A cysteine lies midway along an exposed strand of this target, a YhcH/YjgK/YiaL family protein from Arcobacteraceae, and a 64-residue minibinder is designed to settle alongside it. All structures and binding effects here are computed, not measured, and may be mistaken.

The target sequence: MAIFGKLEEVKKQINNKAFQIAFDYLQNISDDFETIDENECIKEMLSEDIFVLKQAYTTKERSDCFFESHRKYVDVQFMVKGDEYMDVSCIESLKVIKEYDDKTDFIKYEGKENDISKLLIKEKELAIFYPSDAHQPCIKTTQKELVYKAVIKIPLELVKN

The starting binder: MEGTAKIEYKDKTVTIRYRAPEPDKPFVAQVLVDGEVVTFYLYLNENKVEAYDADGDLVEVLTR

The two are predicted to dock like this:
């Protein structure tokens, strides 16, 4: 089940060690994002199995986006600079257009504009997506803008109850 | 340990900067290239890179 909100509020409600590693990193995330251009990615290991991907990109029209999900990892997506919509839906309500690919840990679903939850994730806010939470991120707010995002990947086994 | 991989993916240069790599495991990074998700596997011990397009197909790449 997807979780979203301000970092400071979300971290108070989640007591898991793997999530706390992610939240501590995000709370102290450095200014080196200003040196990232589009088509650049910084990958950093936070522990043996937890890592962060940091990118800059221009947001898109919702109609140019698609839903995706993962099986091996839980996503913690944090907006370092700028805002975007991240639509969310249960995977069972979506039409699969690319089946699970073990090499990419990726399922692609047809994009959808209705009968879905549209989450505005603002600067310094985050969303957490479990394998059952399909998400359609990268959607512009009022106009296409350059945003800076950190995505922390946490192995599902570290956050199972 | 830090490093940089510059990868020619189709007609674009993709730059992946990495910190604290685990040399016995591939570094996997998903990067938006012209709005398409591309998955890169960096095999640092072998000096090798693989790229998979959004369809999961391997794409030939060059490292710089």
């Amino acid at each position: 089940m997807a979780i979203f909100g301000k970092l400071e509020e979300v971290k108070k409600q989640i007591n898991n060690k793997a999530f706390q590693i992610a939240f501590d990193y995000l709370q102290n995330i450095s200014d080196d994002f200003e040196t990232i251009d589009e088509n650049e990615c910084i990958k950093e290991m936070l522990s043996e199995d937890i890592f962060v991907l940091k990118q800059a990109y221009t947001t898109k029209e919702r109609s140019d986006c698609f839903f995706e999900s993962h099986r091996k990892y839980v996503d913690v997506q944090f907006m370092v600079k700028g805002d975007e919509y991240m639509d969310v839906s249960c995977i069972e309500s979506l039409k699969v257009i690319k089946e699970y690919d073990d090499k990419t840990d990726f399922i692609k679903y047809e994009g959808k504009e209705n009968d879905i939850s549209k989450l505005l994730i603002k600067e310094k806010e985050l969303a957490i997506f479990y394998p059952s939470d399909a998400h359609q991120p990268c959607i512009k707010t009022t106009q296409k803008e350059l945003v800076y995002k950190a995505v922390i990947k946490i192995p599902l086994e570290l956050v199972k109850n | 340990m830090e490093g940089t991989a510059k990868i020619e993916y189709k007609d674009k240069t993709v730059t992946i900067r990495y910190r604290a790599p685990e040399p016995d495991k591939p570094f996997v990074a998903q990067v938006l290239v012209d709005g398409e998700v591309v998955t890169f596997y960096l095999y640092l011990n072998e000096n090798k890179v693989e790229a998979y397009d959004a369809d999961g197909d391997l794409v030939e790449v060059l490292t710089r």

In the starting model, the binder's second strand pairs with the target's strand around Cys41, backbone to backbone. Its third and fourth strands reach toward the target's Tyr57, Lys103 and Phe106. Each step edits the current lead, initially this design, and is judged against it. Edits always refer to binder residues.

Is it true that V14H+I16V+R17F would leave binding unaffected?

Result: No, predicted binding drops, and the binder finds no convincing position. All three sit in the second strand. Val14 and Ile16 only graze the target, but Arg17 pairs with the backbone of its Cys41 and Lys43 and rests against its Ile42. Phenylalanine could make the same backbone bonds, so any cost here probably comes from the side chain.

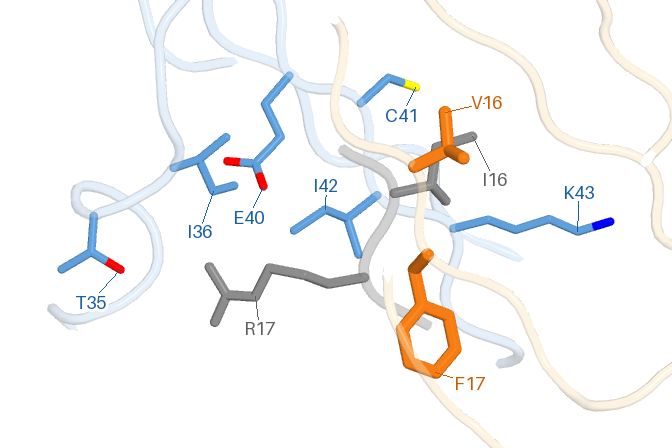
R17F and I16V near the target's Cys41, Ile42 and Lys43, with old side chains gray, new ones orange and target residues blue. Throughout, dashed lines are the polar contacts of just the one model drawn; the text follows the consensus of the predictions, so the two can differ.

Would F27D+Q30F be a step backward for this binder?

Result: Yes, modelled binding worsens, with no dependable placement. In the third strand, Phe27 lies against the target's Lys43 and Met45, and Gln30 hydrogen-bonds to the backbone of its Thr104. Aspartate is a poor partner for methionine, and a phenyl ring cannot make that bond, so either edit could be responsible.

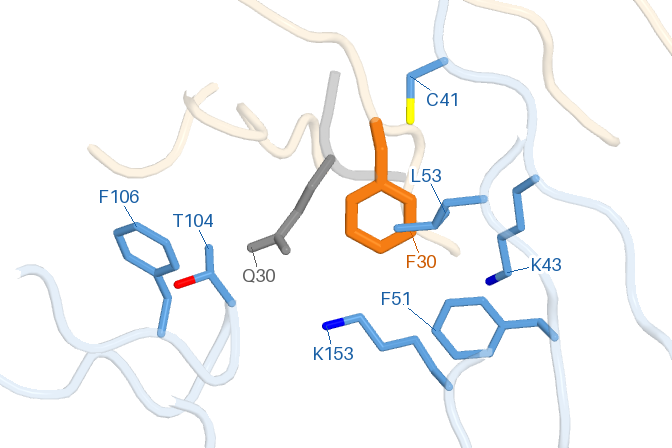
Q30F among the target's Leu53, Thr104 and Phe106.

What does A20H+Y52F do to binding?

Result: Nothing notable; predicted binding holds steady. His20, in the second strand, reaches the target's Met45, where alanine had no lasting contact. Phe52, in the fifth, keeps tyrosine's contact with the target's Lys103 and adds its Thr104. The extra touches bring no clear benefit, and the lead stays.

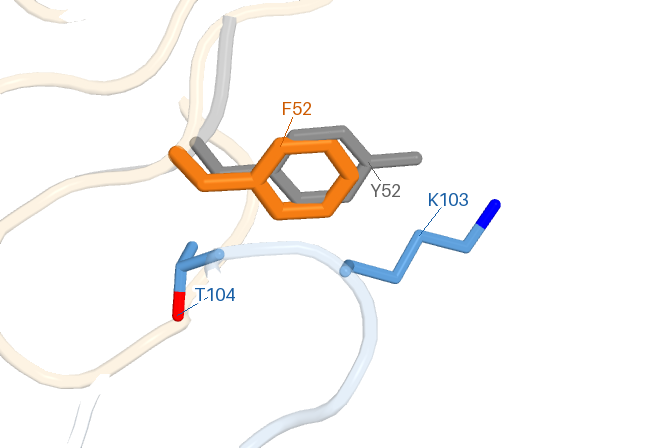
Y52F beside the target's Lys103 and Thr104.

How would Y18A+A29L+Q30M change the binder's engagement with the target?

Result: It weakens predicted engagement, leaving the complex uncertain. Tyr18, in the second strand, and Ala29, in the third, only brush the target's Lys43 and Leu53, respectively. Removing a ring and enlarging an alanine may disturb the binder's own fold, while methionine lacks Gln30's hydrogen-bonding amide.

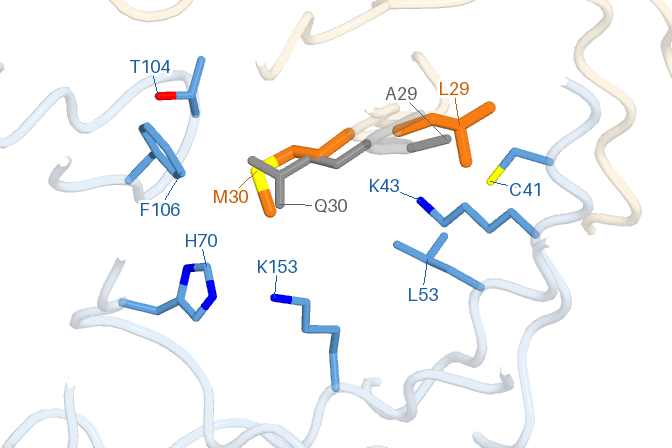
Q30M and A29L near the target's Leu53, Thr104 and Phe106.

Is it true that V14N+R19V+A54Q would make no difference to binding?

Result: No, binding is expected to fall, and no reliable arrangement emerges. Val14 and the loop residue Ala54 are marginal to the interface. Arg19, however, continues the strand pairing and forms a salt bridge with the target's Glu44, which a short, uncharged valine cannot do.

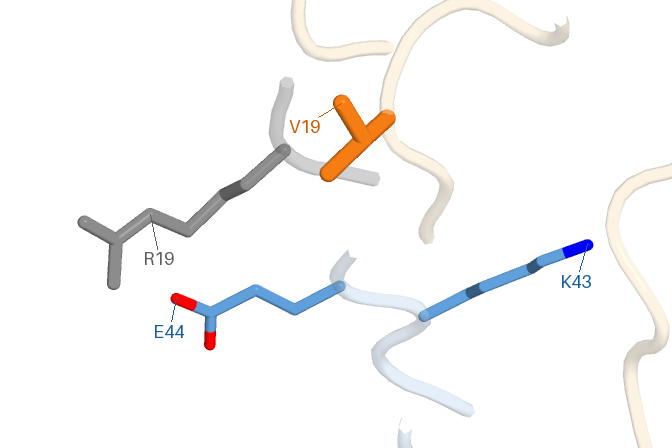
R19V laid onto the earlier design's pose, by the target's Lys43 and Glu44.

Would R17E+Y18F+A29G set the binder back?

Result: Yes, computed binding worsens, and the binder's position is unresolved. Glutamate replaces Arg17 beside an acidic stretch that includes the target's Glu40, so repulsion is plausible. Glycine may also loosen the third strand, while Phe18 merely drops a hydroxyl at the edge of the interface.

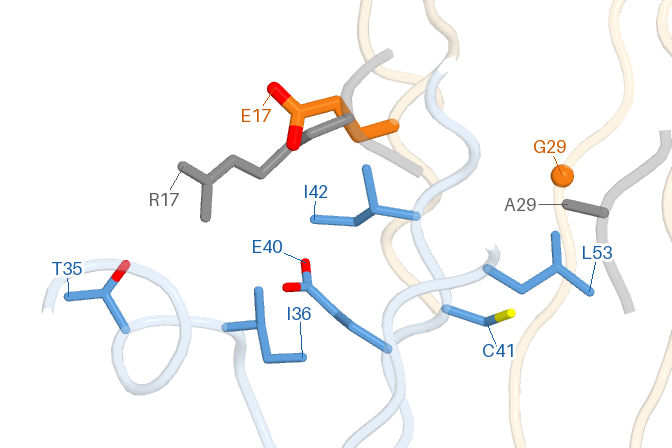
R17E and A29G near the target's Glu40, Ile42 and Leu53.

What does R19A+F27L do to binding?

Result: It weakens predicted binding, again without a trustworthy complex. Alanine cannot keep Arg19's salt bridge to the target's Glu44, and leucine offers less surface than Phe27 to its Lys43 and Met45. Both changes trim the same end of the interface, and their effects cannot be separated.

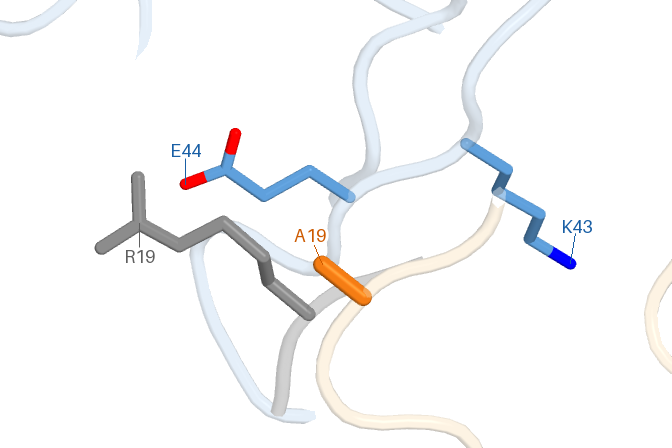
R19A next to the target's Lys43 and Glu44.

How would T13D+T15F+R17Y change engagement?

Result: Modelled engagement weakens, and the binder has no settled position. All three lie along the pairing strand. Thr13 skims the target's Asn39, while Thr15 bonds to the backbone of its Asn39 and Cys41 and leans on its Glu40. Rings in place of Thr15 and Arg17 may crowd this seam, and Asp13 adds negative charge near an acidic surface.

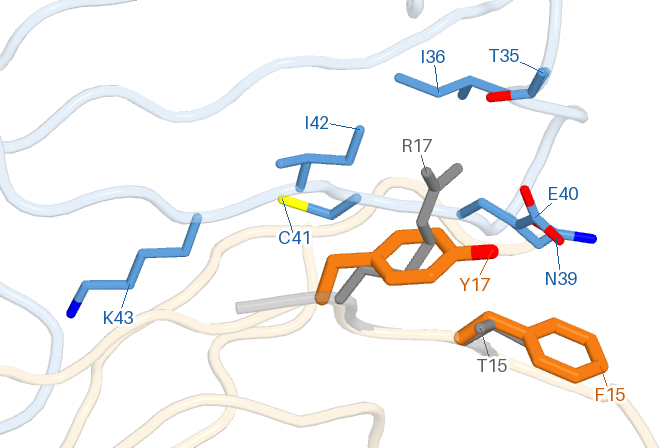
R17Y and T15F laid onto the earlier design's pose, along the target's Asn39 to Lys43.

Is it true that L32I+V37P would leave binding as it is?

Result: No, predicted binding rises sharply. In the third strand, Ile32 keeps leucine's contact with the target's Tyr57 and adds its Gln55. In the fourth, Pro37 touches the target's Phe66 as well as the Phe106 that valine reached. Proline's ring suits aromatic faces and may stiffen the nearby turn. The binder's Glu36 also gains a salt bridge to the target's Lys60, though Gln30 loses its hydrogen bond. Both edits enter the current lead.

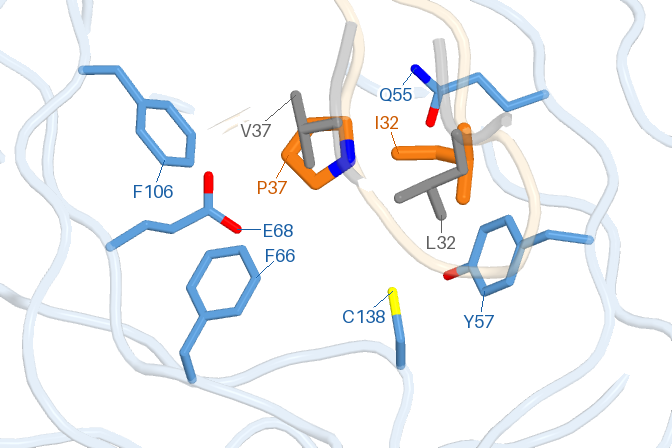
L32I and V37P by the target's Gln55, Tyr57, Phe66 and Phe106.

Would R19K+G35Y+P37M be a step backward?

Result: Yes, modelled binding worsens greatly. Lys19 keeps a backbone pairing but loses arginine's salt bridge to the target's Glu44. Tyr35 replaces a loop glycine and leans on the target's Lys60, whose salt bridge to the binder's Glu36 disappears. Met37 holds the target's Phe106 but misses its Phe66. Much of what the previous step added is undone.

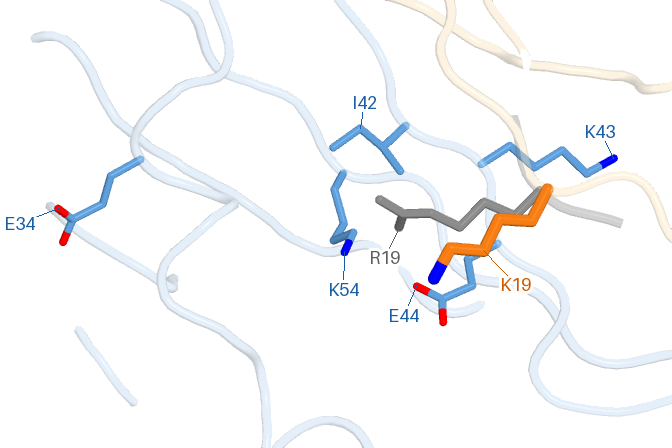
R19K near the target's Glu34, Glu44 and Lys54.

What does Y18H+Y41F do to binding?

Result: It weakens predicted binding. His18 grazes the target's Lys43 much as tyrosine did. In the fourth strand, Phe41 still lies against the target's Lys103 but, lacking a hydroxyl, loses the hydrogen bond to its backbone. That is the visible loss, though His18 may contribute.

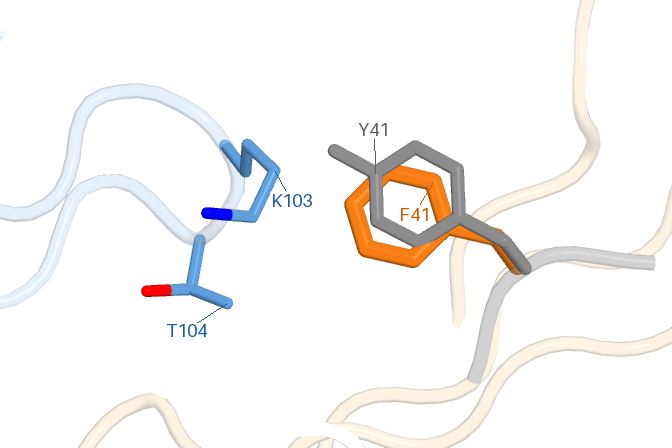
Y41F beside the target's Lys103 and Thr104.

How would P21F+V28F+Y41W change engagement?

Result: It strengthens computed engagement. Phe21, in the second strand, reaches the target's Met45, where proline made no lasting contact. Phe28, in the third, keeps valine's backbone bond to the target's Lys43 and extends to its Phe51. Trp41, whose ring can donate a hydrogen bond, preserves both of tyrosine's interactions with the target's Lys103, and the binder's Tyr43 now bonds to that lysine too. Broader nonpolar contact probably helps, and all three edits join the lead.

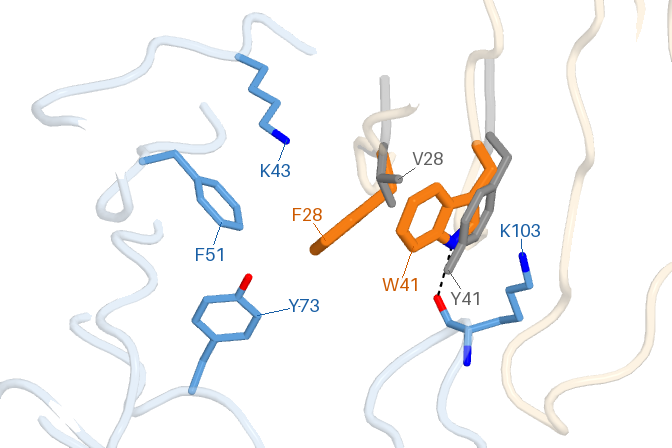
V28F and Y41W with the target's Lys43, Phe51, Tyr73 and Lys103.

Is it true that T15A+R17Q+A29K would leave binding untouched?

Result: No, predicted binding drops steeply, and no credible complex remains. In the current lead, Arg17 forms a salt bridge with the target's Glu34, which neutral glutamine cannot replace. Alanine is less suited to a strand than Thr15, and Lys29 brings bulk and positive charge near the target's Lys43. Any of these could unsettle the pairing.

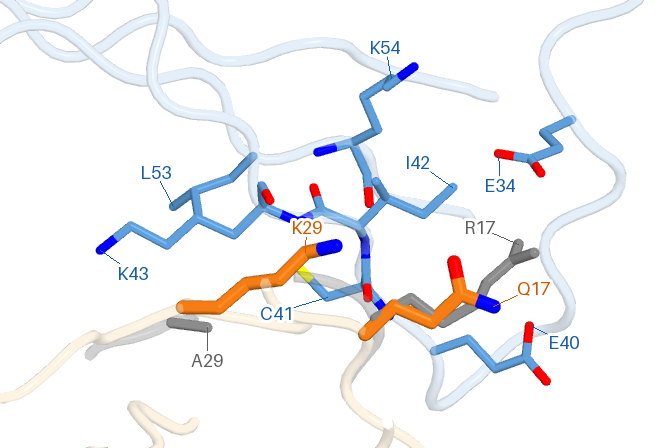
R17Q and A29K laid onto the earlier design's pose, near the target's Glu34, Lys43 and Leu53.

Would F21M+I32Y cost the binder ground?

Result: Yes, binding is expected to worsen. Met21 keeps the target's Met45 and adds its Lys43, while Tyr32 keeps its Gln55 and Tyr57 and adds Asn39 and Cys138. Yet the binder's Arg19 loses salt bridges to the target's Glu34 and Glu44, and Pro37 leaves the target's Phe106. The bulkier tyrosine may gain local contacts by shifting the wider fit.

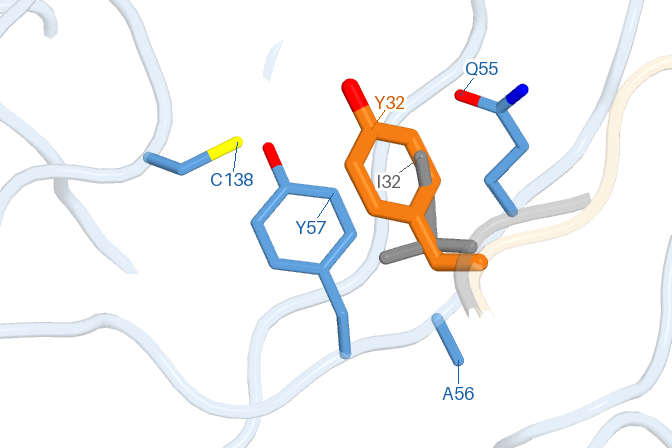
I32Y among the target's Gln55, Tyr57 and Cys138.

What does F28T+P37I+W41Y do to binding?

Result: It greatly weakens modelled binding. Thr28 keeps the backbone bond but falls short of the target's Phe51, and Ile37 retains its Phe106 but loses Phe66. Tyr41 makes the same kinds of contact as tryptophan with the target's Lys103. The lost aromatic contacts are the likeliest explanation.

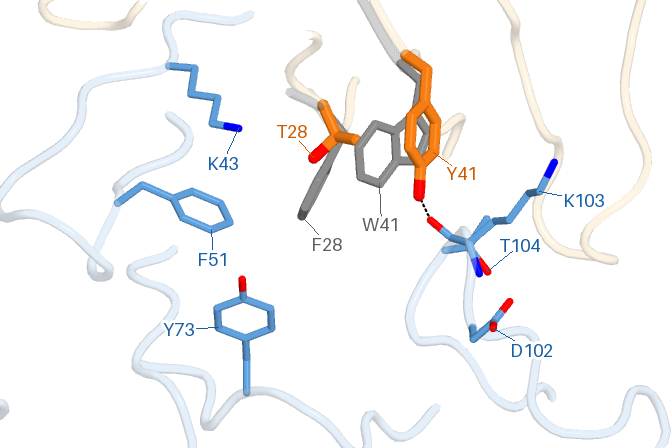
W41Y and F28T near the target's Phe51, Tyr73 and Lys103.

How would K12V+F27L change engagement?

Result: It leaves predicted engagement about the same. In the second strand, Val12 nestles against the target's Asn39, which lysine only skimmed. Leu27 similarly moves closer to the target's Lys43, while the binder's Arg19 loses its salt bridge to the target's Glu34. Gains and losses may cancel, and neither edit is kept.

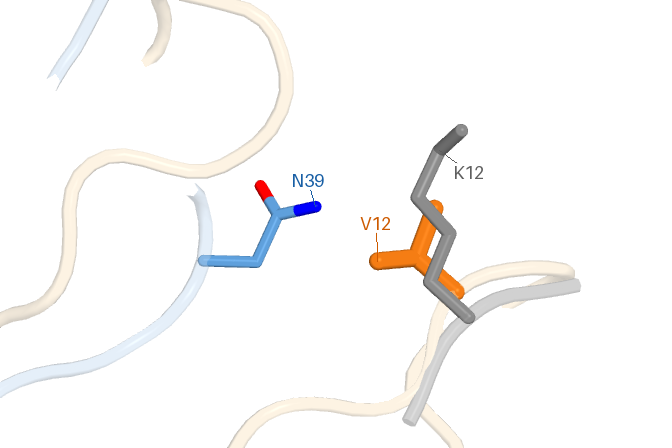
K12V beside the target's Asn39.

Is it true that K12V+D57N would leave binding unaffected?

Result: No, predicted binding rises, and both edits enter the lead. Val12 again meets the target's Asn39, and the binder's Arg19 gains contact with the target's Ile42 while losing its salt bridge to Glu44. The binder's loop position 57 has no lasting target contact as either aspartate or asparagine. The contacts do not explain why this pair fares better than the previous one.

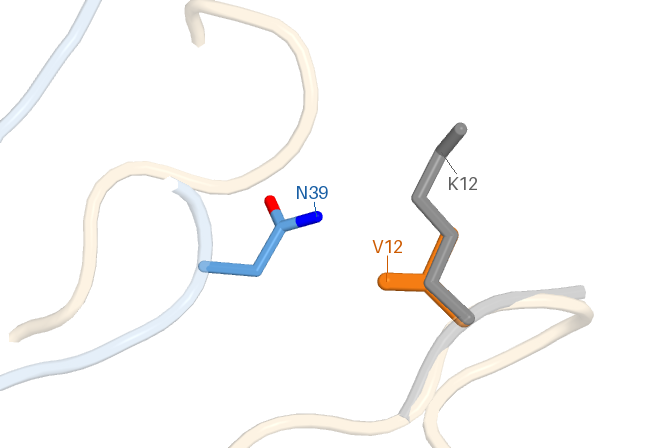
K12V and the target's Asn39.

Would V31I+I32T+D34E be a step backward?

Result: Yes, computed binding worsens substantially. In the third strand, Ile31 keeps the target's Cys41 and gains its Gln55, but gives up valine's contacts with its Asn39 and Glu40. The smaller, polar Thr32 keeps only the target's Tyr57. In the following loop, the binder's Glu34 loses aspartate's hydrogen bond to the target's Asn39, and Val12 slips away too. Even modest changes seem to disturb this close-fitting corner.

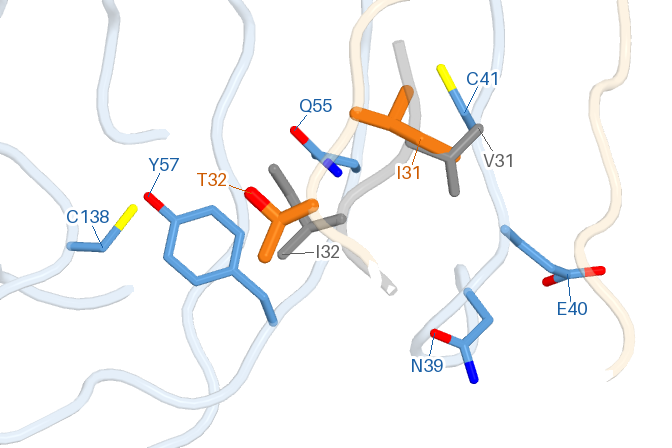
I32T and V31I near the target's Asn39, Cys41, Gln55 and Tyr57.

What does F28Y+G35N do to binding?

Result: It weakens predicted binding. The lead's Phe28 touches the target's Phe51 and Tyr73, but tyrosine loses the latter, perhaps because its hydroxyl fits poorly there. Asn35 keeps glycine's backbone bond to the target's Lys60 and adds contact with it, though the loop may prefer glycine's flexibility.

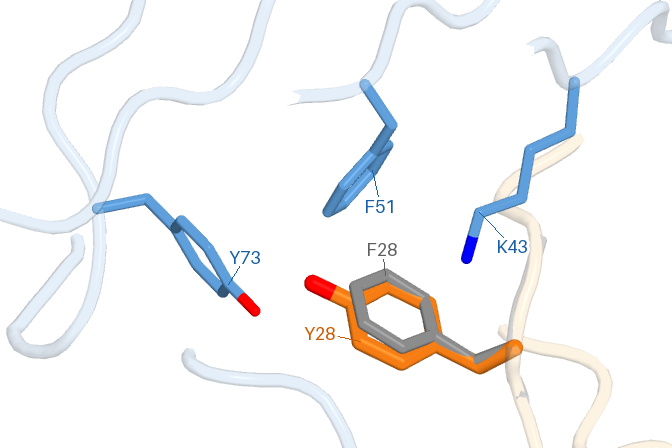
F28Y with the target's Lys43, Phe51 and Tyr73.

The best design overall combines K12V+P21F+V28F+L32I+V37P+Y41W+D57N. It is predicted to bind far better than the starting design, and its interface is modelled with confidence.

Its sequence: MEGTAKIEYKDVTVTIRYRAFEPDKPFFAQVIVDGEPVTFWLYLNENKVEAYDADGNLVEVLTR

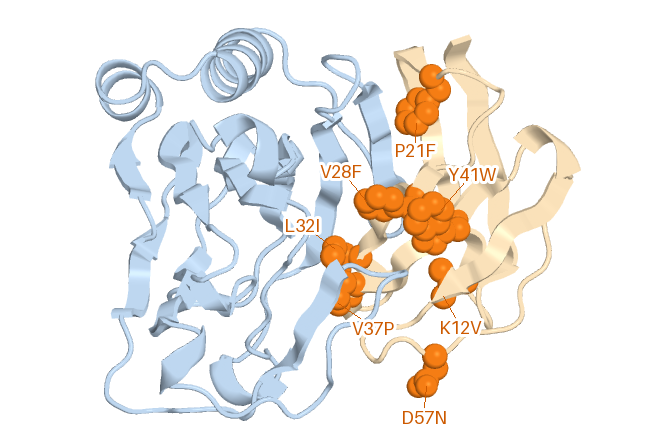
The final complex, with the target pale blue, the binder pale orange and side chains that differ from the start as orange spheres.

What does this target want? The predictions favor a binder strand paired with the target's backbone from Asn39 to Met45, carried by Thr15, Arg17 and Arg19, with the arginines near the target's acidic side chains. Every variant that replaces one of these fares worse, although always alongside other edits.

Around that seam, the models favor well-fitted nonpolar groups on the binder: Phe21 against the target's Met45, Phe28 against its Phe51 and Tyr73, Val31 by its Cys41, Ile32 by its Gln55 and Tyr57, and Pro37 against its Phe66 and Phe106. Binder position 41 appears to need a ring that can also donate a hydrogen bond to the backbone of the target's Lys103, and the binder's Glu36 supplies a charge partner for the target's Lys60.

The predictions argue against removing the arginines, replacing the binder's small Ala29 or Gly35, or putting polar side chains at its positions 28 and 32. Because the edits come in groups, these preferences are inferences, and an added contact is no guarantee of better predicted binding.